A valine flanked by two alanines forms a small greasy knob on one helix of prephenate dehydratase from Gemmatimonas aurantiaca. This enzyme of phenylalanine biosynthesis is the target here, and the binder is a 116-residue nanobody. All structures and binding effects below come from computation, not from experiment.

Target sequence: MTNPVVTQSMHPAWPRVAFQGEAGAFSEMAIRQHWPDGADAIACHTFIEAVQRVCEQAVDFAVIPVENAIAGLVRPAHDAMHEAGDRLQSCGEVRVPIHLCLMAPHGASLAGLREVRSHAVALAQCRLFFARHEWLISMPHADTAGAARDVAEWGDRTRGAVASESAAARYGLEIIAHHIQDIPHNWTRFVVLQRRS

Starting nanobody: QVQLQESGGGLVQPGGSLRLSCAASGDISGIIVMGWYRQSPGKQRELVATIVNGRILPHVYSVKGRFTISRENAKNAWYLQMNSLKPEDTGVYYCHAQLGFFGESWGQGTQVTVSS

Predicted structure:
């Protein structure tokens, strides 16, 4: 039985799916691709936490990145799955393209932007874009989706974020420039994990 | 796998300076982000300074203007020069490397204590 302090599941028929990261992250995009009819995406701080929640039956599934086209094997994710051992099984796979977009509050323009926030890795993957737009000051942030959320909350037309298209849609931001990452064919492969029956 | 080892921490008086070092070893060719974080007593770990694709990014943290990150290309090492130290800079300092959204490595941390 659900008790009142455990979860605020609004959709009892939807699978509960753990992932590492924030809402609007690429892992959450993988969840939405795998369950287009709906899923309760539950953010966790670590891959170990996400995997353990499946093992403990606190969630139904975990979605974990295992390989990236550029960076290769995602070692911390493999370590987390290894620690769970035989209690988990893979039941699906999703490939998510890594597309980074510059976004800002409605009415902003590229020429009017001064600061751009994102996860340091996202900023690193947009090197050519920032070289071409030298007036933009790159500011590191804890994650891409959180940067988009903050920019939306501030409403300052001189401040933008780099994040996914889904983050722009989620937080009501206008995409100022699409697909600004240096390498156009970047993807991450996620596995869907469930408890072994 | 990337291994990171910090050094240079210790006890220092207010107004003093320390230079932290981070040596990277192992499969280091894919590192695109280099950084320093700190964890003060009772607080969450916070970003102090970072180099992204060889460029030092500006910071809005309280250490701006007093701390400078740099790297030594030939030795796969980066440094945190900490000047004008204050008691609130006390904490454990971690070096950090990132190879992608999901590939990161942390050092074990080095204690910095600023006290008279």
């Amino acid at each position: 039985m659900t008790n009142p302090v455990v979860t605020q599941s609004m959709h009892p028929a939807w699978p509960r799916v753990a992932f590492q990261g924030e809402a609007g992250a690429f892992s959450e995009m993988a969840i939405r691709q795998h369950w287009p009819d709906g899923a309760d995406a539950i953010a966790c701080h670590t891959f170990i936490e996400a995997v353990q929640r499946v093992c403990e039956q606190a969630v139904d599934f975990a979605v974990i990145p295992v390989e990236n086209a550029i960076a290769g094997l995602v070692r911390p994710a493999h370590d987390a799955m290894h620690e769970a051992g035989d209690r988990l099984q893979s039941c699906g796979e999703v490939r998510v393209p890594i597309h980074l977009c510059l976004m800002a509050p409605h009415g902003a323009s590229l020429a009017g932007l001064r600061e751009v926030r994102s996860h340091a890795v996202a900023l690193a993957q947009c090197r050519l874009f920032f070289a071409r737009h030298e007036w933009l000051i790159s500011m590191p942030h804890a994650d891409t989706a959180g940067a988009a959320r903050d920019v939306a909350e501030w409403g300052d037309r001189t401040r933008g974020a780099v994040a996914s298209e889904s983050a722009a849609a989620r937080y009501g931001l206008e995409i100022i420039a699409h697909h600004i990452q240096d390498i156009p064919h970047n993807w991450t492969r996620f596995v869907v994990l469930q408890r072994r029956s | 796998q990337v291994q990171l080892q910090e050094s240079g921490g210790g006890l220092v008086q207010p107004g003093g300076s320390l230079r932290l070092s981070c040596a990277a070893s192992g499969d280091i060719s894919g590192i695109i982000v280099m950084g320093w974080y700190r964890q003060s007593p009772g607080k969450q770990r916070e970003l102090v300074a970072t180099i992204v694709n060889g460029r030092i990014l500006p910071h809005v943290y309280s250490v701006k203007g007093r701390f400078t990150i740099s790297r030594e290309n030939a030795k796969n090492a980066w440094y945190l020069q900490m000047n004008s130290l204050k008691p609130e800079d006390t904490g454990v300092y971690y070096c950090h490397a990132q190879l992608g959204f999901f590939g990161e490595s942390w050092g074990q941390g080095t204690q910095v204590t600023v006290s008279s």

Residues are numbered sequentially along each chain, not by an antibody scheme. The knob is the target's V121, and it is met by the binder's V33, Q98 and F101. The binder's F102 lies in a neighboring hydrophobic pocket, while CDR2 and the nearby framework extend over the target's strand from I137 to P140. Every swap is in the binder, and each mutant is made from the running best and compared with it. At first, that is the starting design.

## Q98L and G100H

With Q98L and G100H together, predicted affinity falls steeply. Before the swaps, CDR3 residue Q98 rests against the target's V121, and G100 just grazes it. The mutant cannot be placed reliably, so its contacts are unknown. Leucine looks like a natural partner for valine, but histidine may crowd a spot where glycine needs almost no room. Either swap could be responsible.

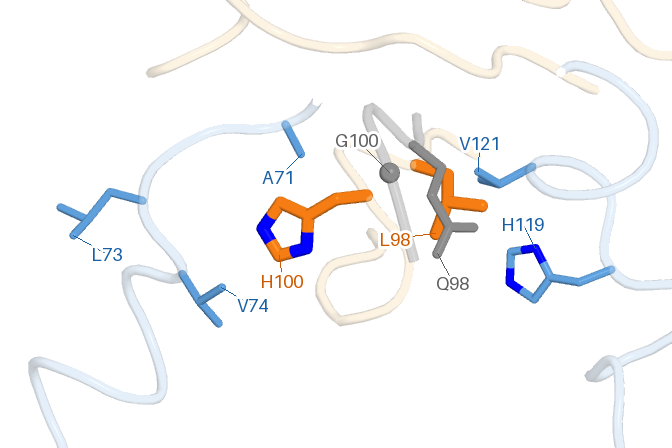
The Q98L and G100H swaps near target residues A71, H119 and V121, with old side chains in gray, new ones in orange and the target's residues in blue. Throughout, dashed lines are the polar contacts of just the one model drawn; the text follows the consensus of the predictions, so the two can differ.

## L57V and F102I

Pairing L57V in CDR2 with F102I in CDR3 ranks far worse. L57 originally covers the target's S138 and P140, and F102 sits among the target's F47, P65, V74, T188 and F190. No dependable binding geometry emerges for the mutant. Both replacements stay hydrophobic but are smaller and branch next to the backbone, so reach and shape may matter as much as greasiness.

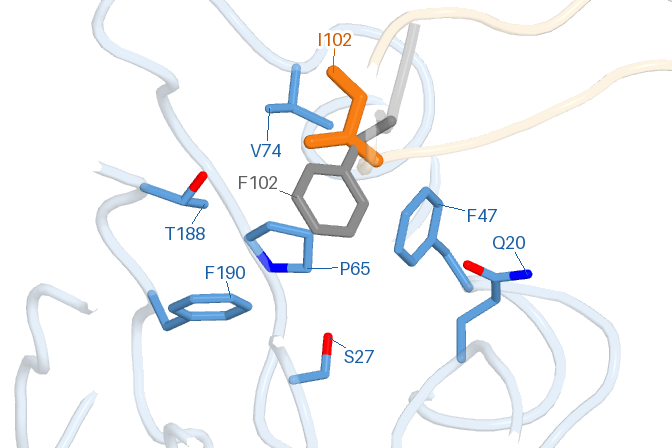
The F102I swap, shown with target residues F47, P65, V74, T188 and F190.

## N53R and G100D

The swaps N53R and G100D make the modelled interaction much weaker. N53, in CDR2, hydrogen-bonds to the backbone of the target's A124 and lies against A124 and R127. The mutant's position is uncertain, but chemistry suggests two difficulties. Arginine could lose that short-range bond while bringing positive charge toward R127, and aspartate puts a charge beside the target's nonpolar V121.

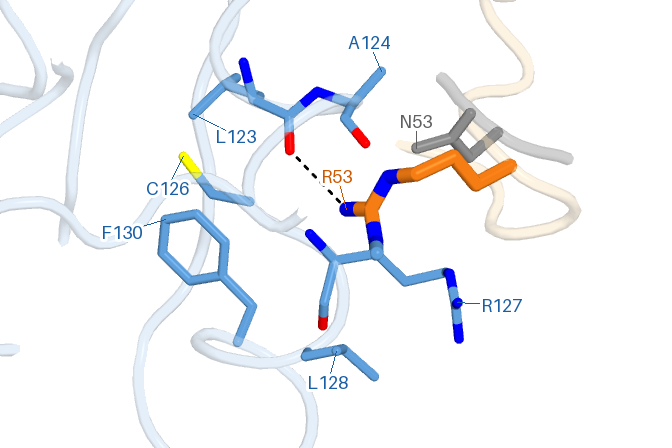
The N53R swap beside target residues L123, A124 and R127.

## V33M and F102W

V33M combined with F102W is computed to be unfavorable. V33, in CDR1, normally touches the target's A120 and V121, while F102 occupies the pocket. Both side chains grow, and the model no longer settles on a binding mode. Tryptophan keeps an aromatic face but may be too wide, although the methionine could equally account for the loss.

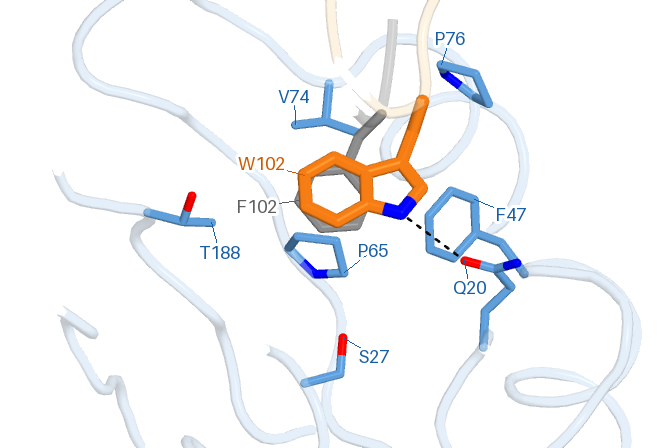
The F102W swap among target residues S27, F47, P65, V74 and T188.

## V33I and F102W

Trying F102W with V33I also ranks worse than the running best. Isoleucine adds just one carbon to the valine facing the target's A120 and V121, yet the complex again has no trustworthy arrangement. A similar loss with a gentler partner casts suspicion on the shared tryptophan, without excluding a tight fit at binder position 33.

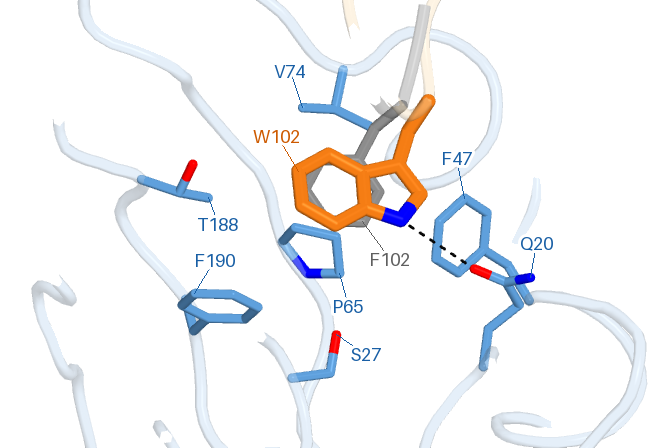
The F102W swap with target residues F47, P65, V74 and F190 around it.

## F101V

On its own, F101V weakens the modelled interaction. The original CDR3 phenylalanine spans the target's F26, V121 and A122, and with valine the nanobody has no well-defined placement. Here the loss belongs to a single swap. A short branched group probably cannot bridge the target's aromatic ring and the helix beside it.

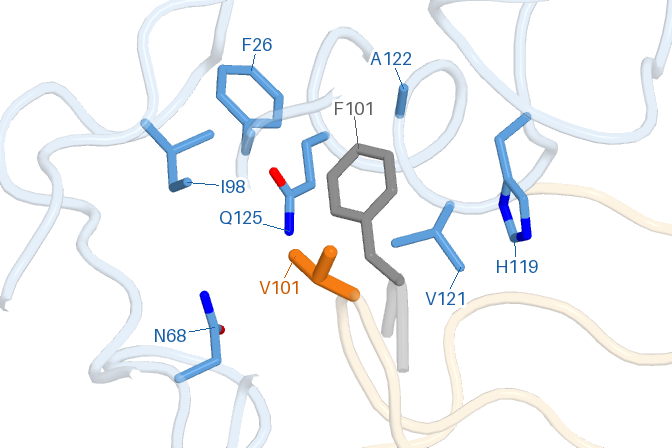
The F101V swap near target residues F26, H119, V121 and A122.

## P58V and F102E

Predicted affinity drops sharply with P58V and F102E. The CDR2 proline had lain against the target's I137 and M139, and the phenylalanine in the pocket lined by P65, V74 and F190. No new contacts can be trusted. Burying a carboxylate among nonpolar groups is usually costly, and removing proline may also loosen CDR2.

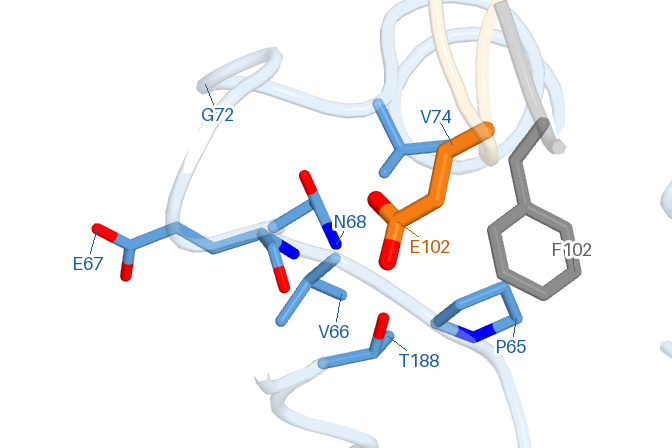
The F102E swap, laid onto the earlier design's pose, near target residues P65, N68, V74 and T188.

## L99F and F101I

The CDR3 pair L99F and F101I is predicted to be very harmful. L99 had only brushed the target's A71, whereas F101 had engaged F26 and the helix. The mutant finds no convincing fit. As with valine, an aliphatic group may be a poor substitute for the ring at position 101, and moving a ring two places earlier evidently fails to compensate.

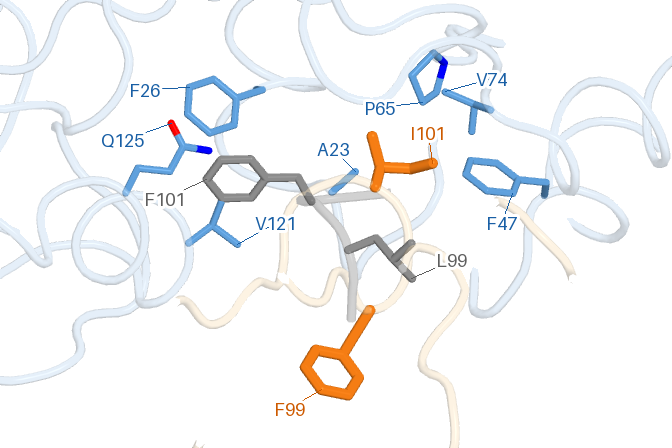
The F101I and L99F swaps, with target residues including F26, F47, V74 and V121.

## N53I and G100R

A mutant carrying N53I and G100R ranks far below the running best. Its binding mode is unresolved, but an isoleucine side chain cannot make asparagine's hydrogen bond to the target's A124 backbone. Arginine, meanwhile, adds bulk and charge near the target's V121. Histidine, aspartate and arginine at binder position 100 have all accompanied large losses, though always alongside another swap.

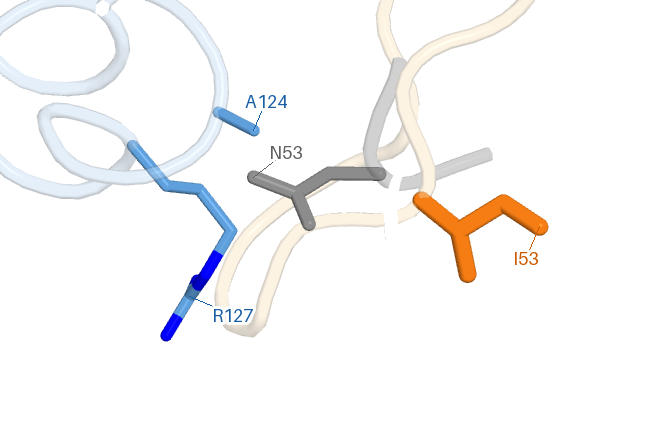
The N53I swap, laid onto the earlier design's pose, beside target residues A124 and R127.

## H59N and F102T

H59N with F102T is computed to be strongly unfavorable. H59, in CDR2, has no consistent partner on the target, while F102 reaches deep among F47, V74 and F190. The mutant cannot be located with confidence. Threonine, being small and partly polar, is the likelier cause, though an indirect effect of H59N remains possible.

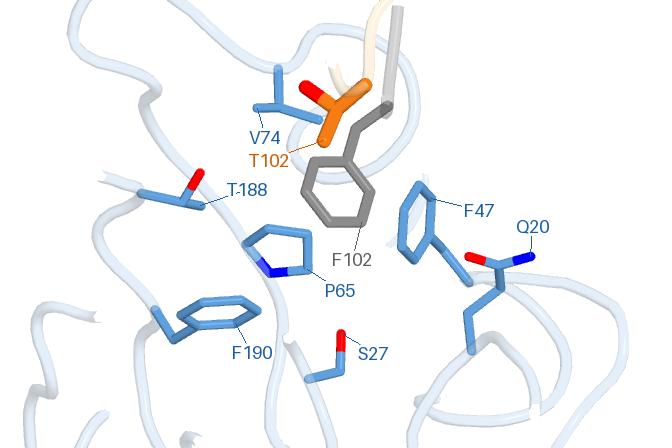
The F102T swap, laid onto the earlier design's pose, among target residues F47, P65, V74, T188 and F190.

## I32Y and V33L

The adjacent CDR1 swaps I32Y and V33L lower predicted affinity. The original pair lies along the target's helix, I32 against A124 and V33 against A120 and V121. Alanines allow a close approach, so larger binder side chains may hold the surfaces apart. Without a reliable structure for the mutant, this remains an inference.

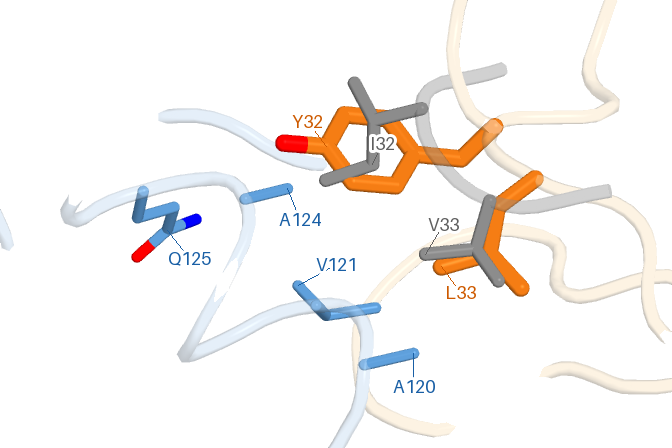
The V33L and I32Y swaps along target residues A120, V121, A124 and Q125.

## G103V

The single CDR3 swap G103V makes the modelled interaction much stronger. Glycine made no lasting contact, but valine rests against A71 in a target loop. The binder's F101 also gains the target's H119, while F102 loses F47. Valine probably covers unused nonpolar surface and may stiffen the loop that presents the phenylalanines. This mutant becomes the running best.

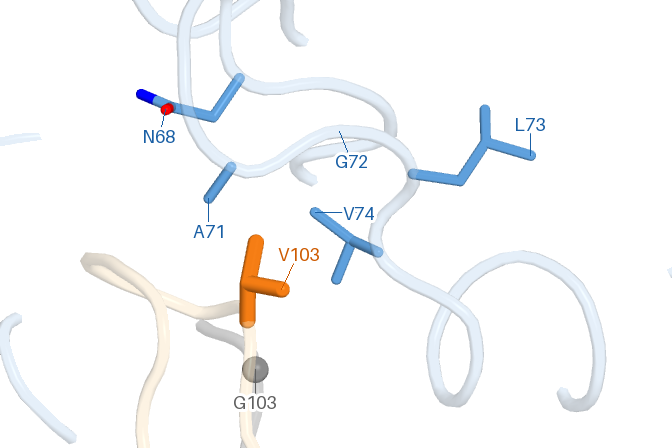
The G103V swap next to target residues N68, A71, G72, L73 and V74.

## V33M and P58Y

On this background, V33M plus P58Y ranks far worse. V33 had been touching the target's A120 and V121, and P58 its M139, and the mutant has no credible placement. Both swaps add bulk where compact residues lay against the target. Every enlargement of V33 has come with a loss, although none was tested alone.

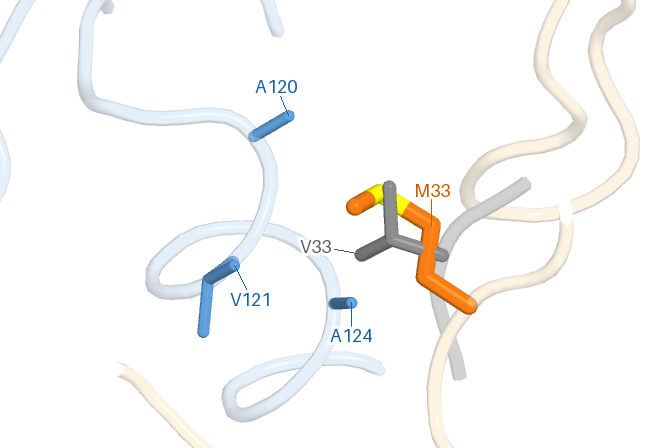
The V33M swap facing target residues A120, V121 and A124.

## P58G and Q98M

With P58G and Q98M, the modelled interaction gets much weaker. Glycine gives up proline's contact with the target's M139 and only skims P140. Methionine keeps the target's V121 and adds H119, and the binder's F102 picks up A23. Extra contacts therefore do not guarantee a better design. Proline's shape and rigidity may be what is missed, which would fit the valine and tyrosine mutants too, but Q98M cannot be cleared.

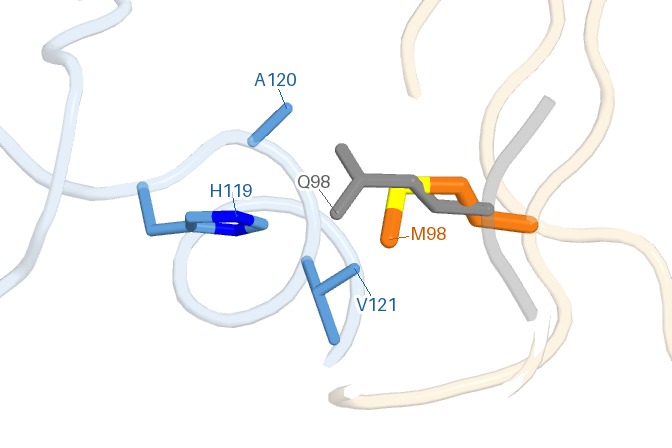
The Q98M swap beside target residues H119, A120 and V121.

## T50I and R55K

Two CDR2 swaps, T50I and R55K, are together predicted to be helpful. Isoleucine meets the target's P140 just as threonine did, and neither residue at position 55 holds a steady contact. Elsewhere, the binder's F102 regains F47 and V52 loses A120. A wholly nonpolar side chain plausibly suits the proline ring better than one bearing a hydroxyl, though the credit cannot be divided. Both swaps pass into the running best.

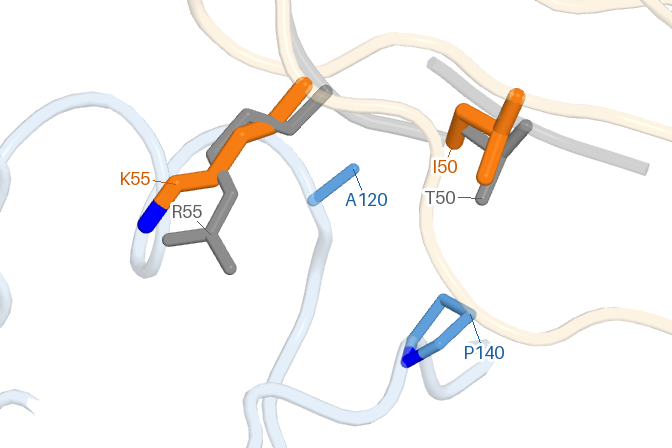
The T50I and R55K swaps, with target residues A120 and P140.

## I28V

I28V leaves predicted affinity about where it was. Neither isoleucine nor valine at this CDR1 position engages the target consistently, so trimming a carbon presumably changes little. The running best keeps I28.

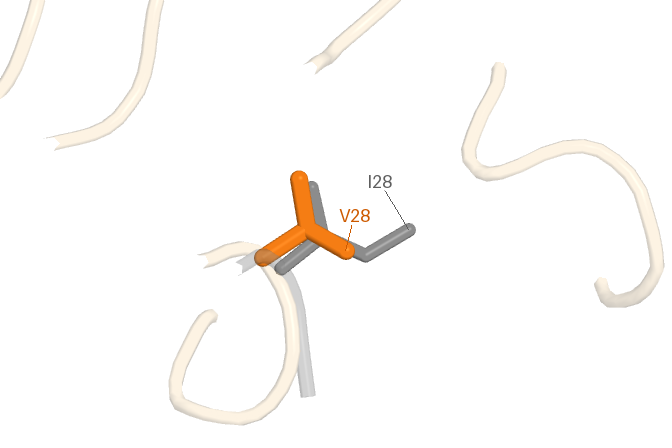
The I28V swap, with no target residue close enough to be drawn.

## G30K and L99M

Predicted affinity rises with G30K in CDR1 and L99M in CDR3. Lysine makes a glancing contact with the target's A71 where glycine had none, and methionine brushes A71 as leucine did. The binder's V33 loses V121, and F102 again loses F47. These small shifts do not explain the gain or show which swap supplies it. Both are carried into the new running best.

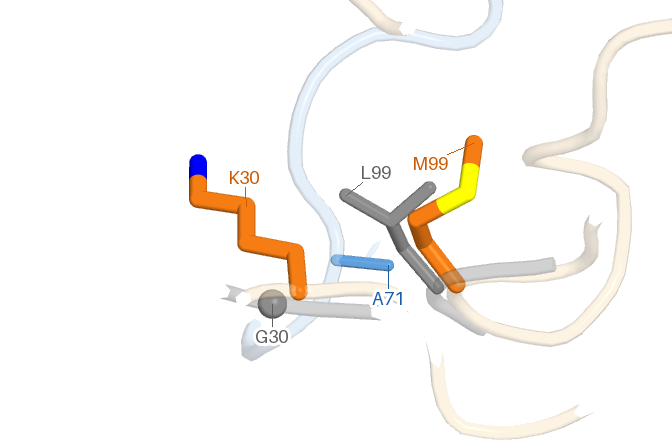
The L99M and G30K swaps near the target's A71.

## I32M and F102A

The combination of I32M and F102A ranks worse. Methionine keeps the target's A124 and reaches Q125. Alanine touches only F47, giving up phenylalanine's contacts with P65, V74, T188 and F190. The binder's V33 recovers V121 and its V103 gains V74, but F101 loses the target's I98. A mostly vacated pocket is the probable cost, although I32M may contribute. Neither swap is kept.

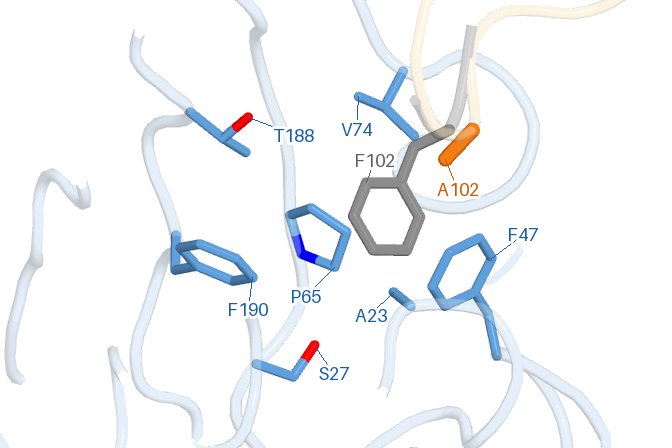
The F102A swap among target residues F47, P65, V74, T188 and F190.

## What the target asks of a binder

The best design overall carries G30K, T50I, R55K, L99M and G103V. It ranks far better than the start, and its interface is predicted with confidence.

Final nanobody: QVQLQESGGGLVQPGGSLRLSCAASGDISKIIVMGWYRQSPGKQRELVAIIVNGKILPHVYSVKGRFTISRENAKNAWYLQMNSLKPEDTGVYYCHAQMGFFVESWGQGTQVTVSS

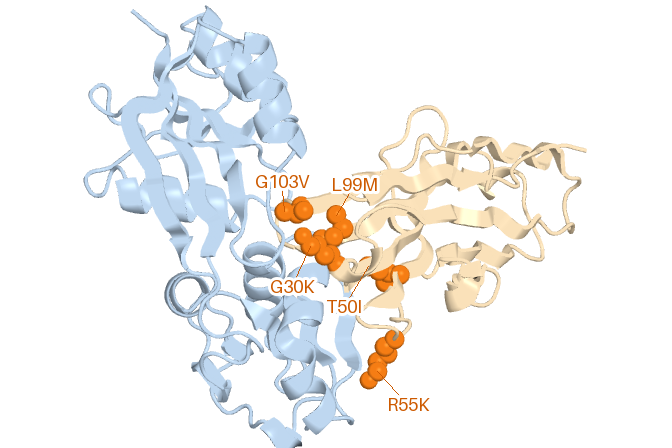
The whole final complex, with the target in pale blue, the binder in pale orange and side chains that differ from the start as orange spheres.

The predictions favor a CDR3 with two adjacent phenylalanines followed by a small hydrophobic residue. The binder's F101 lies among the target's F26, I98, H119, V121, A122 and Q125, and F102 fills the pocket of P65, V74, T188 and F190. V103, against the target's A71, is the one improvement traced to a single swap.

Along the target's helix, the favored binder keeps compact aliphatic residues at I32, V33 and V52, with Q98 beside V121 and N53 hydrogen-bonded to the backbone of A124. Over the strand, it offers nonpolar L47, I50 and L57 to the target's P140, and a rigid P58 to I137 and M139.

The predictions argue against shrinking F101 and, less directly because those swaps came in pairs, against smaller, wider or polar residues at position 102, added bulk at 33 or 100, and the loss of N53 or P58. They favor preserving these close fits and adding modest hydrophobic surface at their edges.